An arginine juts from a helix of the target, an ANTAR domain-containing protein from Mycobacteriaceae. It shares that helical face with a valine, an aspartate and a phenylalanine, so a binder meets charged and greasy side chains close together. Here the binder is a nanobody.

The target sequence: MFHRSAGGRMRAEGVPPLDGRRALDLAEGILIGLRRCSVQQAFDELVTVARRHKVTVLAVASALVELATDAPAVPGHGLEVRAAVQVEWGQLLRSGGVPRLAAG

The starting nanobody: EVQLLESGGGLVQPGGSLRLSCAASGRTSDIVIGAWFRQAPGKERELVSEIGVSGATNYADSVKGRFTISRDNSKNTLYLQMNSLKPEDTAVYYCNALTIRNFTLTDYWGQGTLVTVSS

Folding the sequences together gives this model.
């Protein structure tokens, strides 16, 4: 159980497990940042990718967030959707990021 | 819930044109993608074209330059203008609406309209 005591549990290091709403919001934000597009355009893109690959939009959004944050893959879970997201956005993520160490 | 009614299919000679229409009713404000799919005999249903909330469009490579998707939001109607038709365009064409409600995506489909391209 999490609570807001002064010593507050940073188990939340403070990222709860993704749910549908949070995953969609974060994925849209990632696309807006990389493409400089509208919220509607980011949403359209997520939906069209999900349809193209015959996966759910929530699975696509979650996998995009995982790819963008370099999160470890869950074993035996979402391999097909993770491959689809890599195909669709892998290059965008590599080209749109500013390497932290490259500036230093 | 959304209901979709297609019209405009038929028999046409190669090189001819057809315009498909799809009238949507019900909770049309929930629609986030309007699309056309087609299914030829013995093949899987495939995406032909789609248009999103932003107005962005996508087309299958086989129809680019020949087909144009559009919508009239005041009439809740989706269109597919098909020009330079080829025998390989013969298929049942389905209108599709993808809706969102409470972060849940749901597809709705029309019953389909047959397009036959033959001499």
């Amino acid at each position: 159980m999490f609570h807001r005591s002064a010593g507050g549990r940073m188990r939340a290091e403070g990222v709860p497990p993704l749910d549908g709403r949070r995953a969609l919001d974060l994925a849209e934000g990632i696309l807006i940042g990389l493409r400089r597009c509208s919220v509607q355009q980011a949403f359209d893109e997520l939906v069209t990718v999900a349809r193209r690959h015959k996966v759910t939009v929530l699975a696509v959004a979650s996998a995009l967030v995982e790819l963008a944050t370099d999160a470890p893959a869950v074993p035996g879970h979402g391999l097909e959707v993770r491959a689809a997201v890599q195909v669709e956005w892998g290059q965008l993520l590599r080209s749109g990021g500013v390497p932290r160490l490259a500036a230093g | 819930e959304v209901q979709l009614l297609e019209s405009g299919g038929g028999l046409v000679q190669p090189g001819g044109s057809l315009r498909l229409s799809c009238a949507a009713s019900g909770r049309t404000s929930d629609i986030v993608i309007g699309a056309w799919f087609r299914q030829a005999p013995g093949k899987e249903r495939e995406l032909v074209s789609e248009i999103g909330v932003s107005g962005a469009t996508n087309y299958a490579d086989s129809v680019k330059g020949r087909f144009t998707i559009s919508r009239d939001n005041s009439k809740n109607t989706l269109y597919l203008q098909m020009n330079s038709l080829k025998p390989e365009d013969t298929a049942v064409y389905y209108c599709n609406a993808l809706t969102i409600r409470n972060f849940t995506l749901t597809d709705y489909w029309g019953q389909g309209t047959l397009v036959t391209v033959s001499s």

Nothing here is measured: the structures are predicted, and each change in binding reflects how a model rates that variant's interface. Numbering runs sequentially along each chain, without an antibody scheme.

At the start, that arginine, target R51, forms salt bridges with binder E50 and D107 and a hydrogen bond with binder N96. CDR2 meets target Q40, Q41 and D44, while CDR1 and CDR3 cover target F43 and V47. Each variant is built on, and compared with, the best design so far, called the incumbent.

The first replacement is I100->L in CDR3, where isoleucine rests against target F43. Computed binding goes up, and this variant becomes the incumbent. Leucine keeps F43 and also reaches target V57, probably because branching farther from the backbone lets it span both hydrophobic residues.

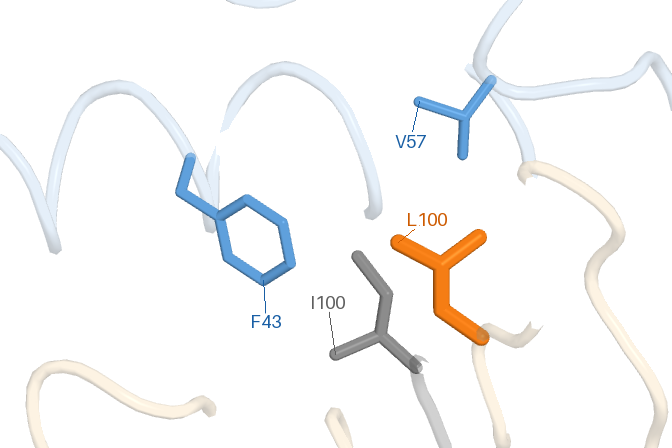
I100->L beside target F43 and V57, with the old side chain gray, the new one orange and target residues blue. Each close-up shows one of several predicted models, with close polar atoms joined by dashes; a bond that most other predictions lack is treated as absent in the text.

L100->V shortens the side chain that now lies between target F43 and V57. Computed binding goes down sharply, and the model cannot place the nanobody reliably. Valine branches early, like isoleucine, and may be too short to cover the patch.

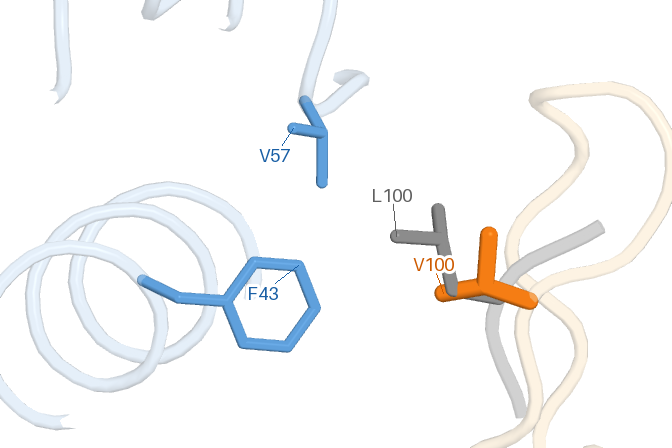
L100->V laid onto the incumbent's pose, with target F43 and V57.

In CDR2, S54->R replaces a serine that touches target Q40 and Q41 and hydrogen-bonds to target D44 through both backbone and side chain. Computed binding goes far down, leaving no trustworthy pose. Arginine can pair with aspartate, but this spot may have room only for a small hydrogen-bond donor.

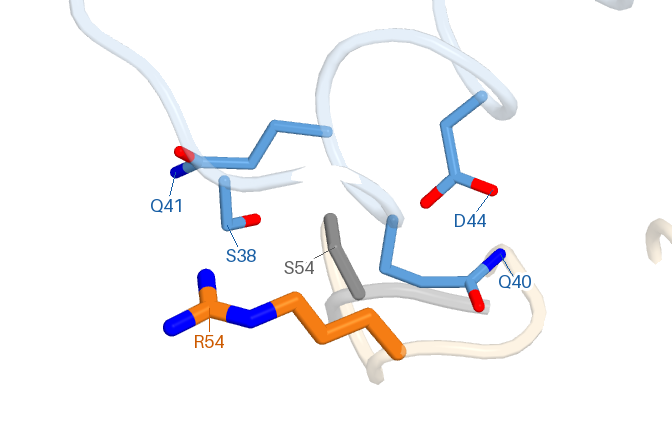
S54->R near target S38, Q40, Q41 and D44.

L98->M changes a CDR3 leucine that, in the incumbent, leans on target R51. Computed binding goes down. Methionine only grazes target V47 and R51, and although hydrogen bonds to target T48 appear elsewhere, binder V53, L100 and F103 lose touch with target F43, V57 and G20, respectively. The more flexible chain may support the surrounding packing less well.

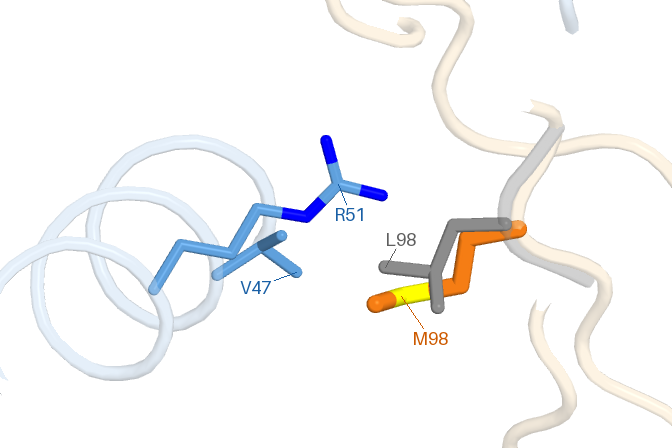
L98->M with target V47 and R51, the old binder laid onto the new pose.

The next variant pairs G52->Y in CDR2 with N96->R in CDR3. The glycine hardly reaches target D44, while the asparagine hydrogen-bonds to target R51. Computed binding goes down, and the docking becomes uncertain. Tyrosine could crowd the helix, or the new arginine could repel R51, but the two effects cannot be separated.

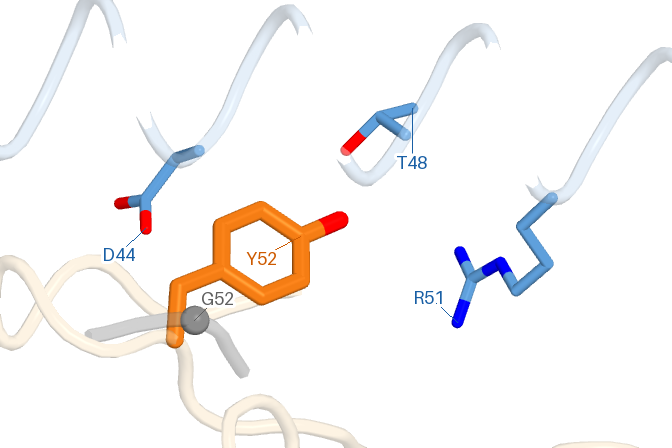
G52->Y near target D44, T48 and R51.

V53->I and F103->Y also come together. In CDR2, the valine touches target Q40 and F43 and makes a backbone hydrogen bond to D44; in CDR3, the phenylalanine lies against target G20, R21 and L24 on another helix. For this pair, computed binding goes down. Isoleucine keeps Q40 and the hydrogen bond but loses F43, and tyrosine retains only R21. Either loss of packing could be responsible.

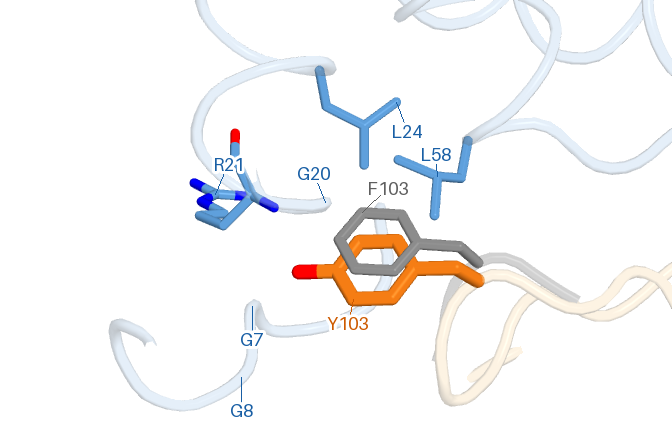
F103->Y with target G7, G8, G20, R21, L24 and L58, the old binder laid onto the new pose.

V32->L enlarges a CDR1 residue touching target F43, while F103->A removes the ring beside target G20, R21 and L24. Computed binding goes down steeply, with no dependable structure to inspect. Losing the ring plausibly leaves a gap, though leucine might also crowd F43.

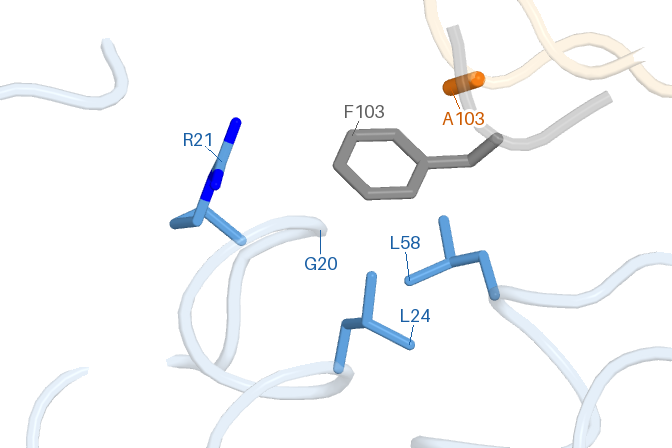
F103->A laid onto the incumbent's pose, with target G20, R21, L24 and L58.

E50->M exchanges the CDR2 glutamate that forms a salt bridge with target R51 for an uncharged chain. Computed binding stays about level, and the incumbent stands. The pose shifts, and methionine settles against target V47 and T48. Among other changes, binder E44 gains a salt bridge to target K54, while binder V53 and L100 leave target F43. The gains seem to offset the losses.

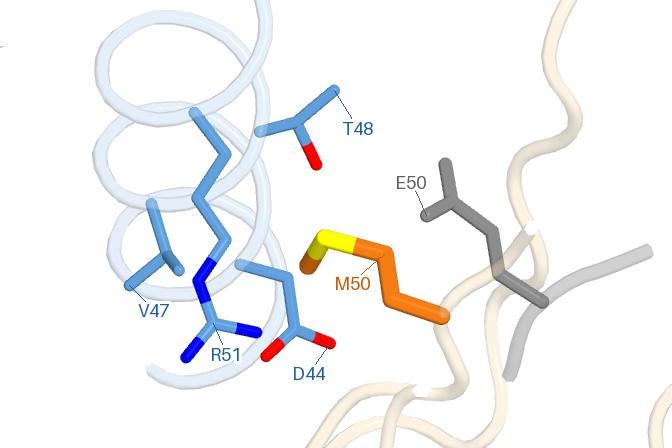
E50->M among target D44, V47, T48 and R51.

Next, G52->L adds a side chain where glycine skims target D44, and F103->R puts a charge in place of the ring on target G20, R21 and L24. Computed binding goes down a long way, and no convincing pose emerges. One possibility is that arginine sits poorly beside the positive R21, though this variant alone cannot assign blame.

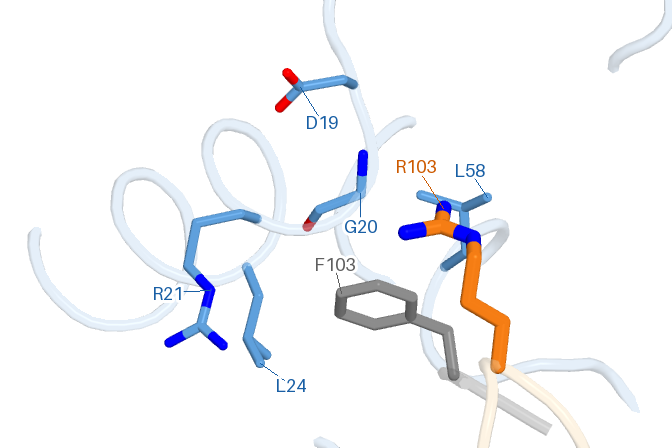
F103->R laid onto the incumbent's pose, with target D19, G20, R21, L24 and L58.

G52->L then appears alone, replacing the same glycine at the edge of target D44. Computed binding goes up sharply, so the new incumbent carries both L52 and L100. Leucine presses against D44, probably filling space that glycine leaves empty. Binder N96 and D107 lose their polar links to target R51, an apparently affordable cost. The result also points to F103->R as the damaging half of the previous pair.

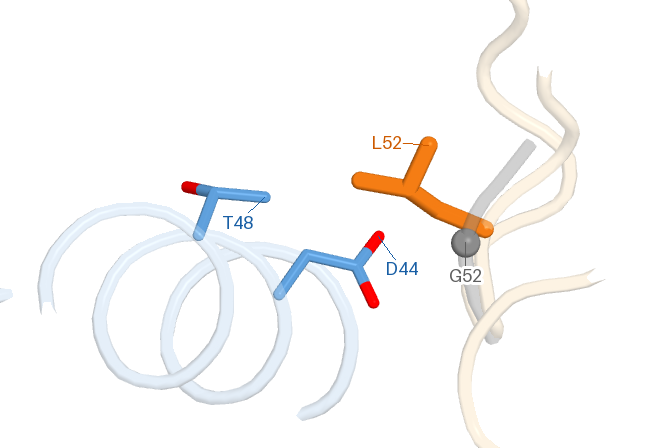
G52->L beside target D44 and T48.

On this background, E50->W replaces the glutamate that still pairs with target R51. Computed binding goes down heavily, and the model finds no reliable arrangement. Tryptophan cannot make the salt bridge, and its rigid bulk may be harder to accommodate than methionine.

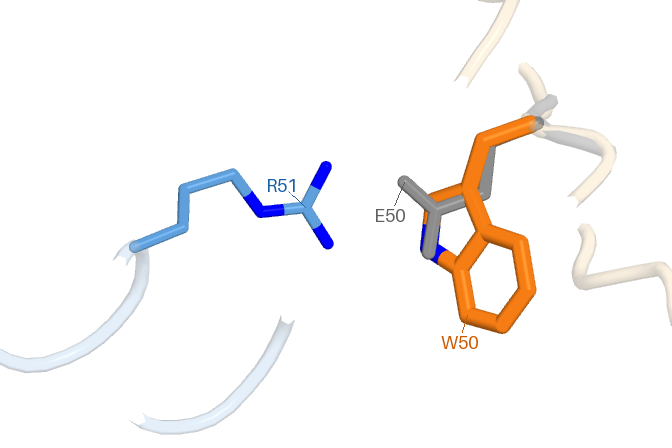
E50->W laid onto the incumbent's pose, with target R51.

L105->Y alters a CDR3 leucine nestled among target A50, R51 and V57. Computed binding goes down by a wide margin. There is no credible pose to explain why, but a long ring with a polar tip may not fit the leucine's niche.

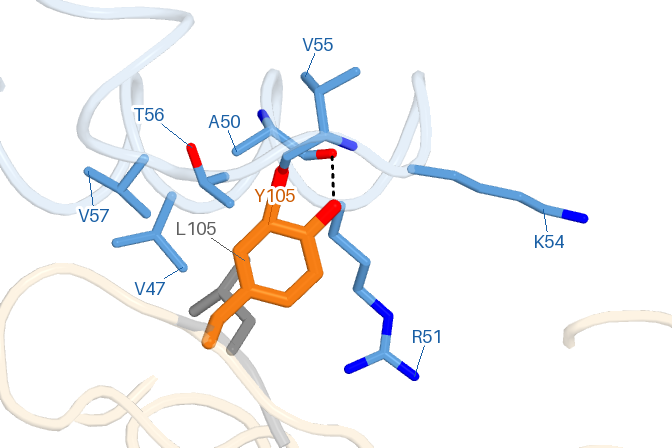
L105->Y near target V47, A50, R51, K54, V55, T56 and V57.

L52->F and L105->I change two leucines at once, the first against target D44 and the second against target A50, R51 and V57. Computed binding goes far down, and the nanobody's placement is unresolved. Both replacements remain hydrophobic, which suggests that shape matters at one or both positions.

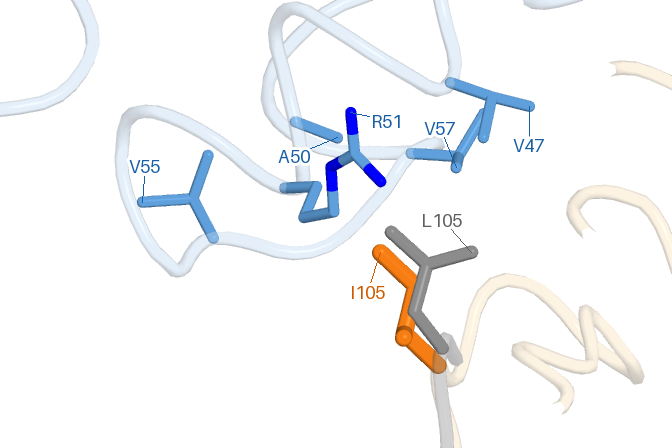
L105->I laid onto the incumbent's pose, with target V47, A50, R51, V55 and V57.

S54->I returns to the serine that touches target Q40 and Q41 and hydrogen-bonds to D44. Computed binding goes down sharply, without a settled pose. Like arginine, isoleucine adds bulk and removes the hydroxyl, so the two results may share a cause.

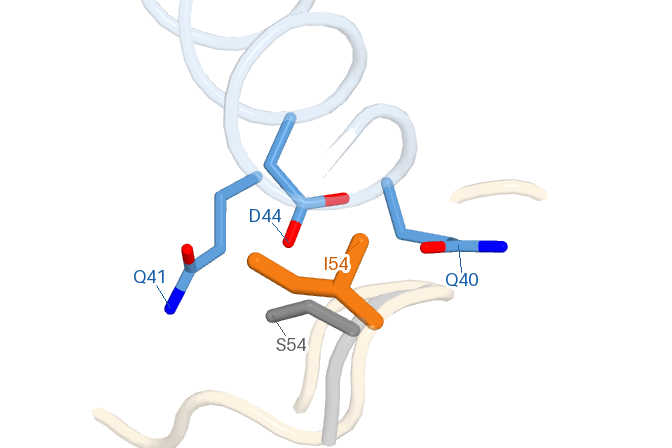
S54->I laid onto the incumbent's pose, with target Q40, Q41 and D44.

E50->V puts a short, branched residue in place of the salt-bridge partner of target R51. Computed binding goes down steeply, and the predicted complex is unreliable. Valine may lack the reach for methionine's compensating contacts. The methionine variant also predates L52, however, and the glutamate may matter more now that R51 has lost its other polar partners.

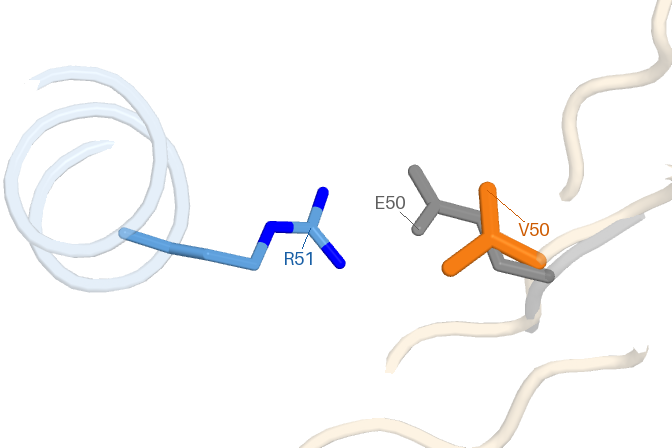
E50->V laid onto the incumbent's pose, with target R51.

V53->F and F103->W enlarge residues in two loops. The valine contacts target Q40, F43 and D44; the phenylalanine now touches target G20, R21, L24 and L58 and shares a backbone hydrogen bond with target V57. Computed binding goes up, and this variant becomes the incumbent. Binder F53 keeps the valine's contacts and adds target F2 and H3, W103 preserves those of the smaller ring, and binder L105 gains target V47. Broader aromatic surfaces probably help, but neither replacement can be credited alone.

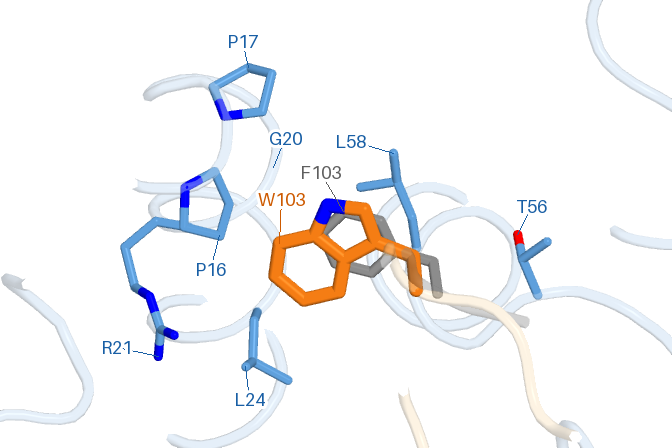
F103->W with target P16, P17, G20, R21, L24, T56 and L58, the old binder laid onto the new pose.

The best design overall carries G52->L, V53->F, I100->L and F103->W. Its computed binding is far above that of the start, and its interface is predicted with confidence.

Its sequence: EVQLLESGGGLVQPGGSLRLSCAASGRTSDIVIGAWFRQAPGKERELVSEILFSGATNYADSVKGRFTISRDNSKNTLYLQMNSLKPEDTAVYYCNALTLRNWTLTDYWGQGTLVTVSS

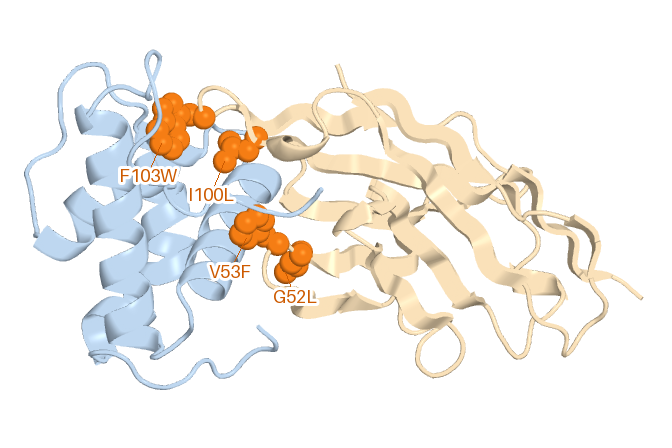
The final complex, with the target pale blue, the binder pale orange and side chains that differ from the start as orange spheres.

Against this target, the predictions favor closely fitted hydrophobic side chains around a few polar anchors. In CDR2, that means serine at 54 to hydrogen-bond with target D44, leucine at 52 to lie against the same aspartate, and glutamate at 50 to pair with target R51. In CDR3, they favor leucines at 98, 100 and 105, which together cover target F43, V47, A50, R51 and V57, with CDR1's V32 and I33 alongside. Phenylalanine at binder 53 and tryptophan at 103 are favored as a pair, reaching the target's N-terminus and its surface around R21 and L24.

On the binder, the predictions argue against bulky residues at 54, valine or tryptophan at 50, methionine at 98, valine at 100, arginine at 103 and tyrosine at 105. Hydrophobicity alone appears insufficient, because modelled binding here also depends on a side chain's length and where it branches.